# Point mutations in a nanobody against an Impact N-terminal domain-containing protein

The target, an Impact N-terminal domain-containing protein from Ignavibacteria: MKIQPYKTLKSYIKSDLKEKKSIFLAKAYPVGNKDEVANILINLKKIHYDASHLCYAYRLLSGKSKFSDAGEPSGTAGIRILNAINHFGLENCLLVVIRYFGGTKLGIGSLGKAYYSVAFQVLSESNIITKKPFLQAEMKLPLASFNKLKSVLASNQIKVVETVYNSEISFKLQIPFELLGKIKSKMMEILKGEVVIAVKDEIIYK

The starting design, a 114-residue nanobody: QVQLVESGGGLVQAEGSLRLSCLVSGDVSPSDLDGWYRQAPGKQREFVARIMEDGDTNYADSVRGRFTISKDNSKKTLYLQMGSLQPEDTAVYYCRLMTKLVYWGQGTQVTVSS

Predicted complex (target, then binder):
Amino acid sequence: MKIQPYKTLKSYIKSDLKEKKSIFLAKAYPVGNKDEVANILINLKKIHYDASHLCYAYRLLSGKSKFSDAGEPSGTAGIRILNAINHFGLENCLLVVIRYFGGTKLGIGSLGKAYYSVAFQVLSESNIITKKPFLQAEMKLPLASFNKLKSVLASNQIKVVETVYNSEISFKLQIPFELLGKIKSKMMEILKGEVVIAVKDEIIYK
Amino acid sequence: QVQLVESGGGLVQAEGSLRLSCLVSGDVSPSDLDGWYRQAPGKQREFVARIMEDGDTNYADSVRGRFTISKDNSKKTLYLQMGSLQPEDTAVYYCRLMTKLVYWGQGTQVTVSS
Repeated sequence: MKIQPYKTLKSYIKSDLKEKKSIFLAKAYPVGNKDEVANILINLKKIHYDASHLCYAYRLLSGKSKFSDAGEPSGTAGIRILNAINHFGLENCLLVVIRYFGGTKLGIGSLGKAYYSVAFQVLSESNIITKKPFLQAEMKLPLASFNKLKSVLASNQIKVVETVYNSEISFKLQIPFELLGKIKSKMMEILKGEVVIAVKDEIIYK
Repeated sequence: QVQLVESGGGLVQAEGSLRLSCLVSGDVSPSDLDGWYRQAPGKQREFVARIMEDGDTNYADSVRGRFTISKDNSKKTLYLQMGSLQPEDTAVYYCRLMTKLVYWGQGTQVTVSS
């Protein structure tokens, strides 16, 4: 799996669209996993128990995506909602569209357009952020090398999370994922191999 | 019964300022009162500003930097501070409350003369 920045919603947002007499309520959520998706859908189904349809799509950073037409004609709801998510290039996003039928039938084309339009609208009204991958690392080095290291870290905008002083200096760092190789090479060069670098496997997105 | 009452509209010169208020009454959560929209003659209702539950805000590009949305949950009131007004801001302004149902106020007219 390629590790790279991704776009997502900063926070929950909702919007609505009326087409003929039908009301389409769009609710979009940042989500991290299928359990969060399931919990949101359970709660929404309780709130909107009397809705005509509760359709949705989601995309997770893990690569999982899904959509549901929830009894609308095949291809009129879920895939249209997913297409809106994909248009904005979002990961870790659940978008639910709840329809209350108002007594006037929509043709299949108009129905599909309504689902896409309200999904597009809620995302266009949202705050979209980019999350970047970071690695946590620990470095140990002689005290005499501190100023050389500090200069390199500052010029690459690397955050020092913690410093421990003993017979040598230990740092806990958050290194941008794309810079890991460059930083490792530069440290080995500057410190002539007298640095110990331990990188944690966990990716942090922020 | 849920009611939304907009106020604070009126006639103002270009570059002027207005502050709109939207008071909600009835048995609803103030957290559901979250947006301002507007409708100019002959146009569709369009998004102006939104305030999220976490306090973050979002604005239409045409008003960003000129308008400020805010909310007082204790007073069940949503505000729109409008600065540097231009003739194209002329519209009826509506607040929105969205629970299971969607509620709109009656609207308040804003007219910006050149």

The site on the target takes in strand residues Ile13 to Asp16, Ile23, Leu25 and Tyr100, helical Ser124 and Glu125, and loop residues Lys10 to Tyr12, Asp50, Ser126 and Asn127. Both chains are numbered sequentially, with no antibody scheme.

None of these binders has been made or assayed, so all structures and binding effects are predictions. Each mutation goes into the best design so far, beginning with the starting nanobody, which has no reliable modelled position on the target.

## Ser31 to Asp

With Asp for Ser31 in CDR1, predicted affinity rises above that of the starting design. The nanobody now settles into a defined position, yet Asp31 makes no lasting contact with the target, so the effect is presumably indirect, through charge or loop shape. This mutant becomes the best design so far.

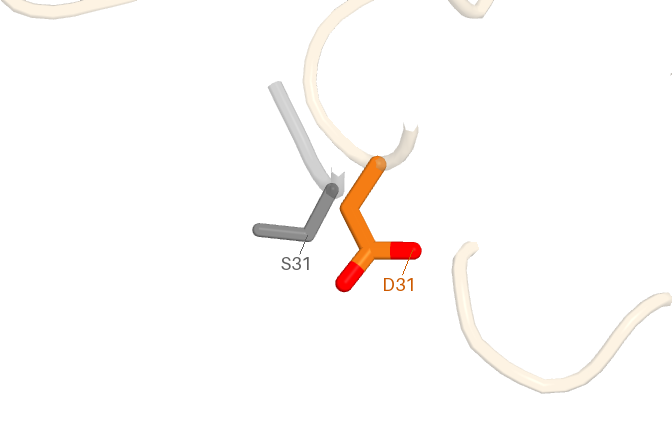
Ser31 to Asp, with the old side chain gray and the new one orange; target residues, blue in the close-ups, are too distant to appear here. Throughout, dashed lines are the polar contacts of just the one model drawn; the text follows the consensus of the predictions, so the two can differ.

## Asp34 to Gly

The short version for Asp34 to Gly, also in CDR1: likely much worse binding. Asp34 only grazes target Lys14, but with Gly the complex can no longer be modelled reliably. The carboxylate may complement the lysine's charge or help organize the nanobody's own surface. Asp34 stays.

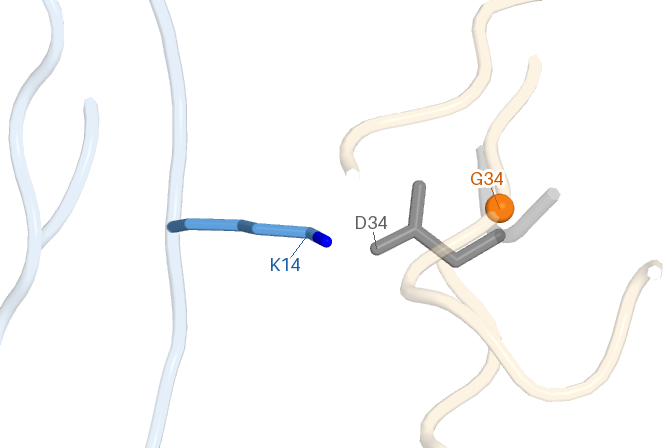
Asp34 to Gly beside target Lys14, with the mutant laid onto the earlier design's pose.

## Asp56 to Trp

The Asp56 to Trp substitution in CDR2 is predicted to be about neutral for affinity. Asp56 forms a salt bridge with target Lys10 and a hydrogen bond to Asn127, whereas Trp lies against target Ser126 and Asn127. Nearby, the binder's Met52 gains contact with target Ile13, while its Arg50 comes away from Glu125. Gains and losses seem to cancel, and Asp56 is kept.

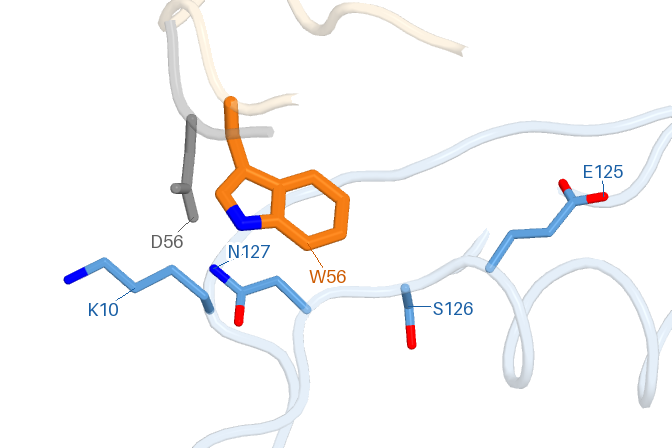
Asp56 to Trp among target Lys10, Glu125, Ser126 and Asn127.

## Met98 to Phe

Met98 to Phe, in CDR3, probably makes a far better binder. Both residues hydrogen-bond through their backbone to target Lys14 and rest on Lys14, Ser15 and Leu25. With the partners unchanged, the likely explanation is fit: a rigid, flat ring may cover this patch better than a flexible methionine.

The binder's Lys100 and Leu101 also gain contact with target Ile47 and Tyr100 respectively, though its Arg96 loses a hydrogen bond to Ser15. Phe98 joins Asp31 in the best design so far.

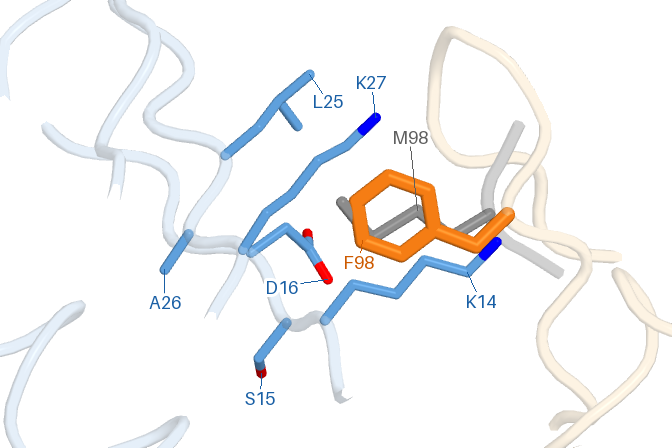
Met98 to Phe against target Lys14, Ser15, Asp16 and Leu25.

## Phe98 to Ser

The Phe98 to Ser mutant's predicted affinity falls below that of the best design so far. Ser hydrogen-bonds to target Asp16 but gives up the packing on Lys14, Ser15 and Leu25 and the backbone bond to Lys14. New hydrogen bonds elsewhere, to target Ser11, Ser15 and Asn127, apparently cannot make up for the ring, so Phe stays.

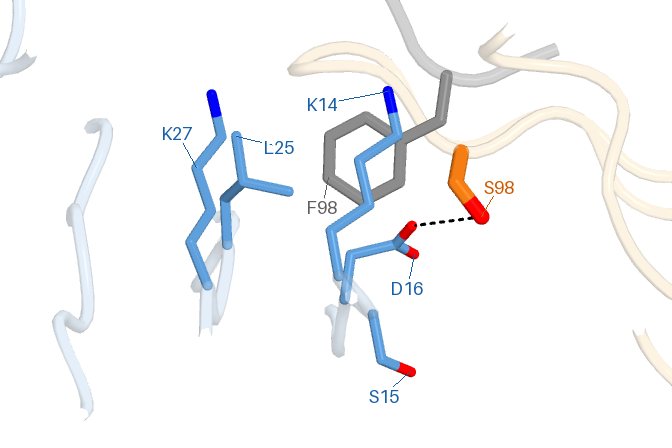
Phe98 to Ser near target Lys14, Ser15, Asp16 and Leu25.

## Glu53 to Asp

For Glu53 to Asp in CDR2, the short version is likely no change in binding. Glu53 just brushes target Tyr12, and Asp, with the same charge but one methylene less, has no persistent partner. That marginal contact seems to matter little. Glu53 is retained.

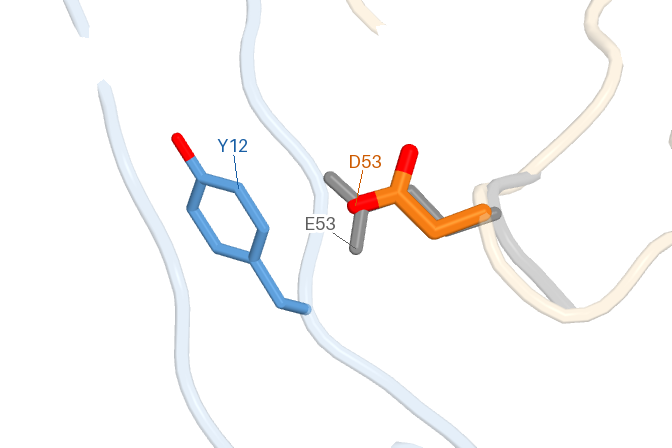
Glu53 to Asp beside target Tyr12.

## Phe98 to Leu

Substituting Leu for Phe98 sharply reduces predicted affinity. Leu keeps the backbone bond to target Lys14, still sits on Lys14, Ser15 and Leu25, and even touches Asp16. However, the binder's Lys100 and Leu101 lose the contacts that came with Phe. Hydrophobicity alone appears insufficient, and the ring may help seat the rest of CDR3. Phe remains.

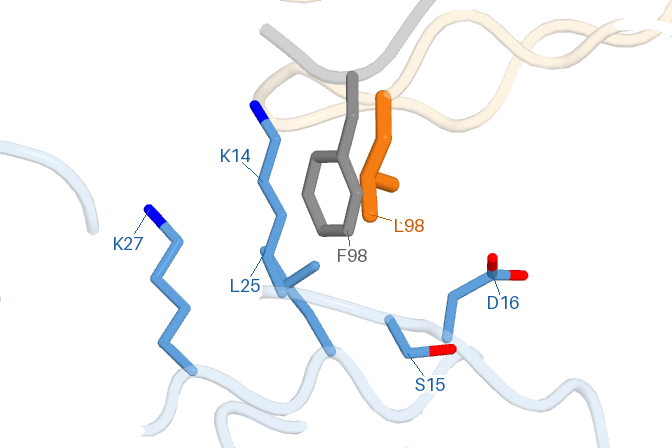
Phe98 to Leu against target Lys14, Ser15, Asp16 and Leu25.

## Val102 to Thr

Val102 to Thr, in CDR3, probably gives a worse binder. Val rests against target Asp16, and the similarly shaped Thr hydrogen-bonds to it, which looks like sensible chemistry. But the interface rearranges: the binder's Arg96 moves its salt bridge from target Asp16 to Glu125, and both Arg96 and Asp32 of the binder lose their bonds to target Lys14. Here the exchange seems not to pay, and Thr is dropped.

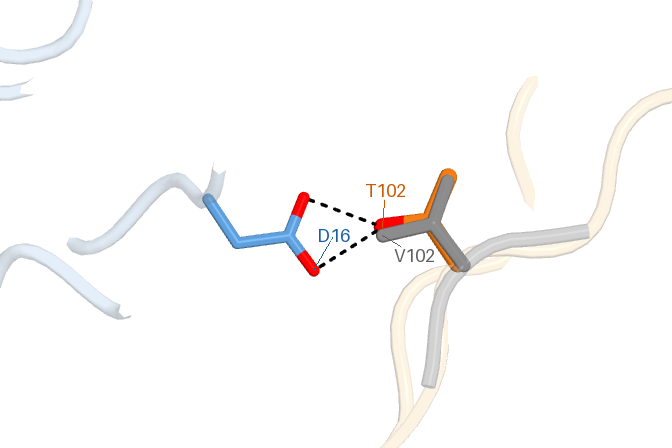
Val102 to Thr beside target Asp16, with the old binder laid onto the new pose.

## Asp54 to Ser

With Ser for Asp54 in CDR2, affinity probably sinks below that of the best design so far. Asp54 lies just within reach of target Lys10 and Ser11, while Ser holds on to neither. Charge acts over a distance, so even a loosely placed carboxylate may benefit from the lysine. Asp54 stays.

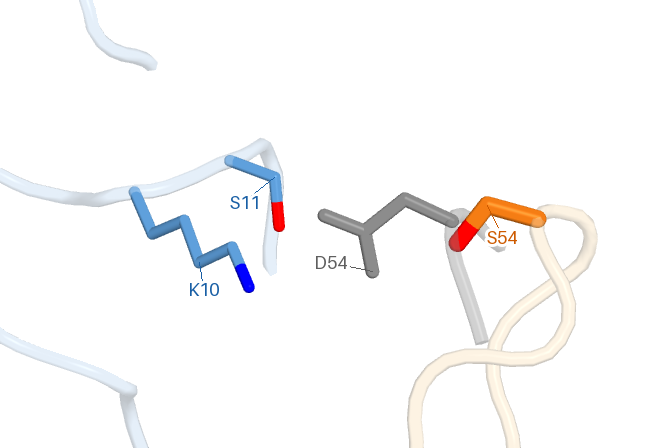
Asp54 to Ser near target Lys10 and Ser11.

## Val102 to His

In short, Val102 to His likely means much worse binding. Where Val sits against target Asp16, His leaves the nanobody without a dependable modelled position. There are no new contacts to interpret, though the imidazole may simply be too bulky. The mutation is discarded.

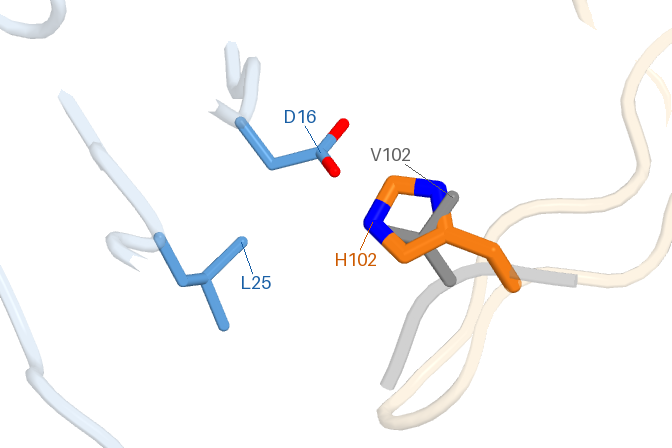
Val102 to His near target Asp16 and Leu25.

## Phe98 to Trp

The Phe98 to Trp substitution greatly lowers predicted affinity. The indole keeps Phe's contacts and spreads onto target Asp16 and Lys27, while the binder's Asp32 loses its salt bridge to Lys14. Touching more of the target does not guarantee a better fit, and the larger ring may push its neighbors out of place. Phe is kept.

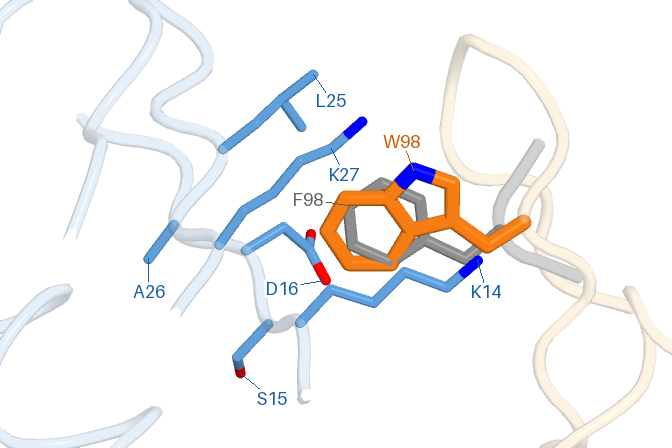
Phe98 to Trp against target Lys14, Ser15, Asp16, Leu25 and Lys27.

## Asp34 to Ala

Asp34 to Ala is probably a far worse binder. As with Gly, a residue that scarcely reaches target Lys14 is replaced and the modelled complex becomes unreliable. Ala lacks glycine's unusual flexibility, so the shared result points to the missing carboxylate. Asp34 again stays.

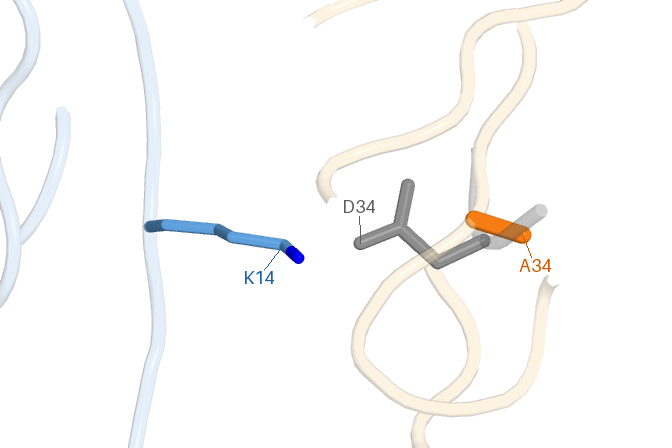
Asp34 to Ala beside target Lys14, with the mutant laid onto the earlier design's pose.

## Thr99 to Ile

With Ile for Thr99 in CDR3, predicted affinity drops far below that of the best design so far. Thr99 has no stable target contact at this stage, yet the mutant loses any well-defined placement. The contacts do not explain this; perhaps Thr helps shape the loop beside Phe98. Thr is retained.

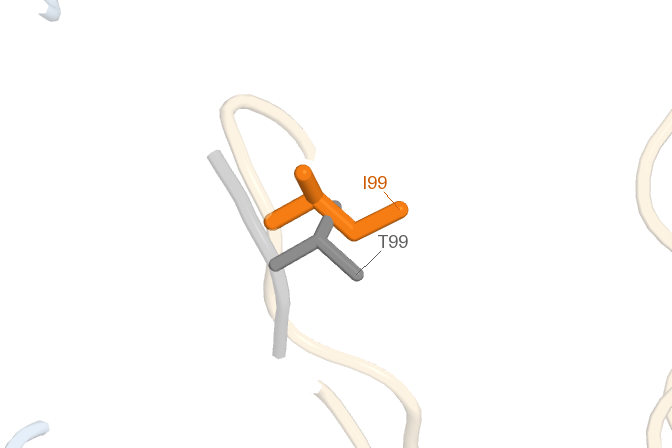
Thr99 to Ile, with no target residue close enough to be drawn.

## Val102 to Ser

The short version for Val102 to Ser: likely better binding. In place of Val's simple contact with target Asp16, Ser hydrogen-bonds to it through both side chain and backbone, and the binder's Thr99 gains a backbone bond to target Lys14.

The rest rearranges as it does with Thr102: the binder's Arg96 switches to target Glu125, its Asp32 releases Lys14, and its Phe98 reaches Asp16. What sets Ser apart is the new backbone bonding, which suggests that a small, unbranched residue lets CDR3 lie closer to the target strand. Ser102 is carried into the best design so far.

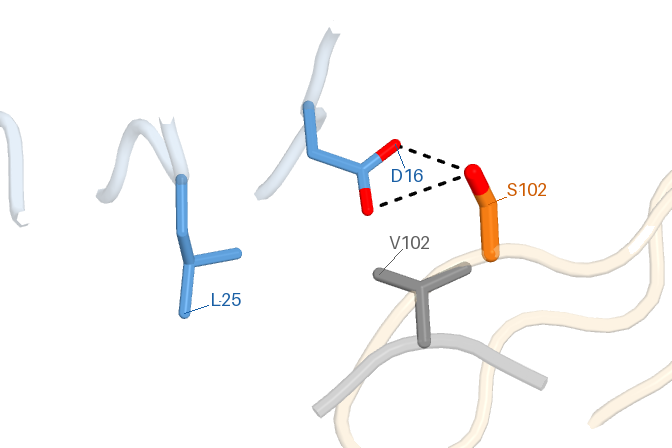
Val102 to Ser near target Asp16 and Leu25.

## Asn58 to Ser

Replacing Asn58 in CDR2 with Ser has essentially no effect on predicted affinity. Asn hydrogen-bonds to the backbone of target Glu125 and Ser126 and leans on Asn127. Ser keeps only the Glu125 bond, but the binder's Thr57 adds a backbone bond to Asn127, which may compensate. Asn58 stays.

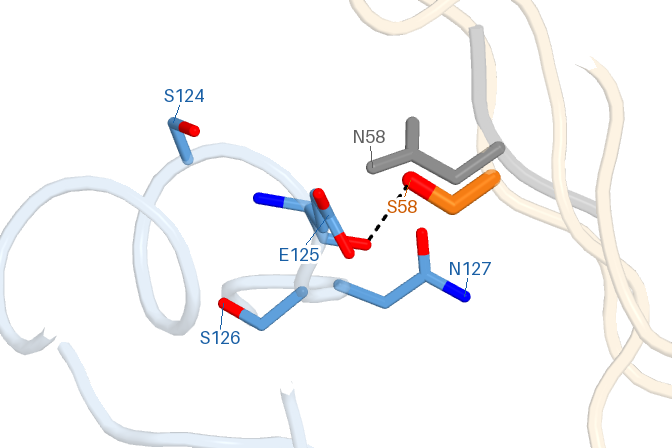
Asn58 to Ser alongside target Ser124, Glu125, Ser126 and Asn127.

## Leu33 to Gln

Leu33 to Gln, in CDR1, probably yields a much worse binder. Leu has no regular target contact, whereas Gln hydrogen-bonds to the backbone of target Tyr12 and Lys14 and presses against Ile13 and Lys14. These attractive-looking contacts do not account for the result. Leu may support the loop from within, and it is kept.

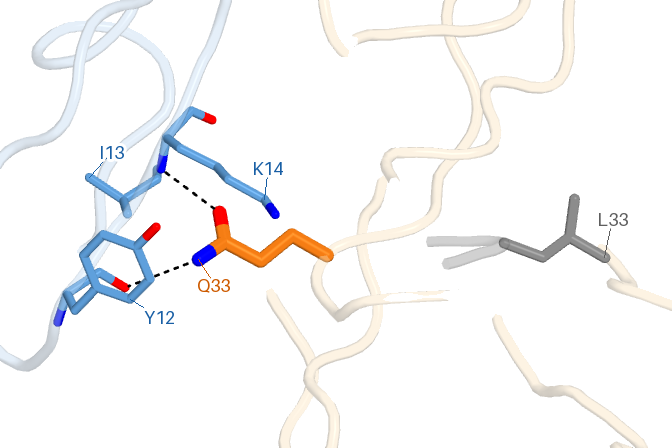
Leu33 to Gln near target Tyr12, Ile13 and Lys14, with the old binder laid onto the new pose.

## Lys100 to Arg

With Arg for the binder's Lys100, in CDR3, affinity probably stays level with the best design so far. Lys only skims target Leu25, Asp50 and Tyr100, while Arg keeps the positive charge and hydrogen-bonds to that tyrosine. Such a peripheral bond may be worth little more than the bonds to water it replaces. Lys remains.

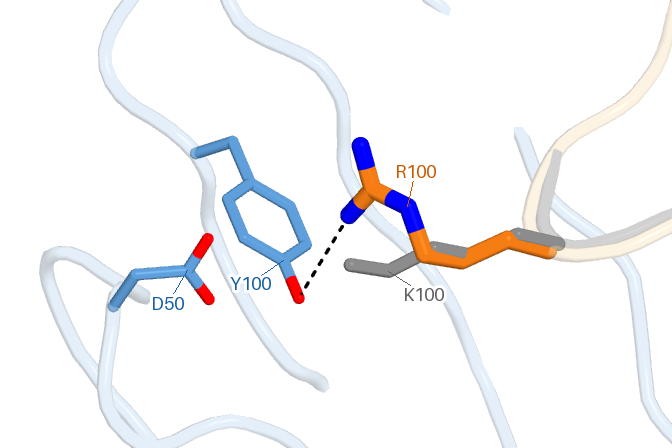
Binder Lys100 to Arg near target Asp50 and Tyr100.

## Phe98 to Val

Phe98 to Val comes down to likely much worse binding. Val still touches target Lys14 and Ser15, with a backbone bond to Lys14, but falls short of Asp16 and Leu25. Farther off, the binder's framework residues Tyr37 and Phe47 lose hold of target Glu125. Despite regained salt bridges to target Lys14 and Asp16, the smaller side chain seems to unseat the wider interface. Phe stays.

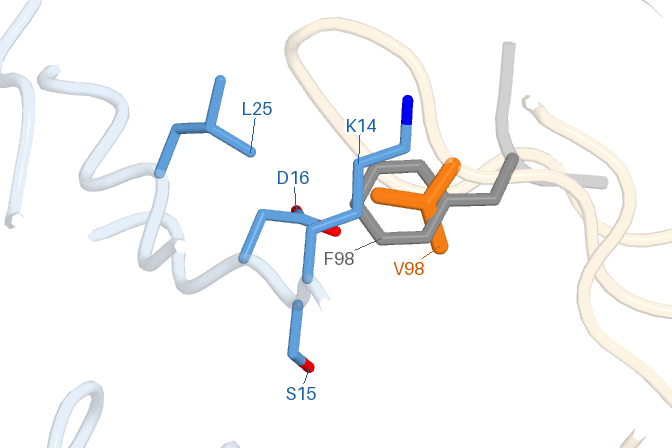
Phe98 to Val near target Lys14, Ser15, Asp16 and Leu25.

## The resulting design

The best design overall carries Ser31 to Asp, Met98 to Phe and Val102 to Ser. It is predicted to bind far better than the starting nanobody, with a well-defined modelled interface.

Its sequence: QVQLVESGGGLVQAEGSLRLSCLVSGDVSPDDLDGWYRQAPGKQREFVARIMEDGDTNYADSVRGRFTISKDNSKKTLYLQMGSLQPEDTAVYYCRLFTKLSYWGQGTQVTVSS

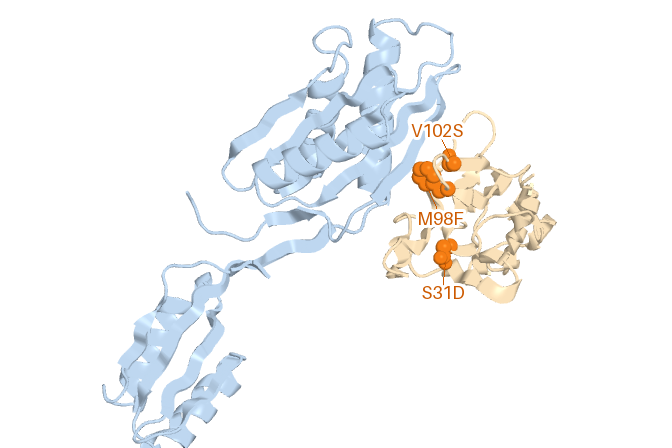
The whole final complex, with the target pale blue, the binder pale orange and the side chains that differ from the start as orange spheres.

## What this target wants from a binder

The predictions favor a CDR3 lying closely along the target strand from Lys14 to Asp16. Binder position 98 does best with Phe, covering that stretch and Leu25; Met, Ser, Leu, Val and Trp all fare worse. Position 102 favors a small, unbranched hydrogen-bonding residue, Ser, facing target Asp16. Between them, the binder's Thr99 bonds through its backbone to Lys14, and its Leu101 rests on Ile23.

The other modelled anchor is target Glu125, held by the binder's Tyr37 and Phe47 and by salt bridges from Arg50 and Arg96, although none of these was mutated. CDR2 lays Met52 on target Ile13 and Ser126 and offers acidic residues to Lys10 and Ser11. There the charge of the binder's Asp54 seems useful, while its positions 53, 56 and 58 tolerate the changes tried, as does position 100 in CDR3.

The predictions also favor keeping the binder's Asp31, Leu33, Asp34 and Thr99, even though their side chains do little directly at the interface. They argue against stripping acidic groups from positions 34 and 54, adding bulk at 99 or 102, and choosing a side chain merely because it makes more contacts.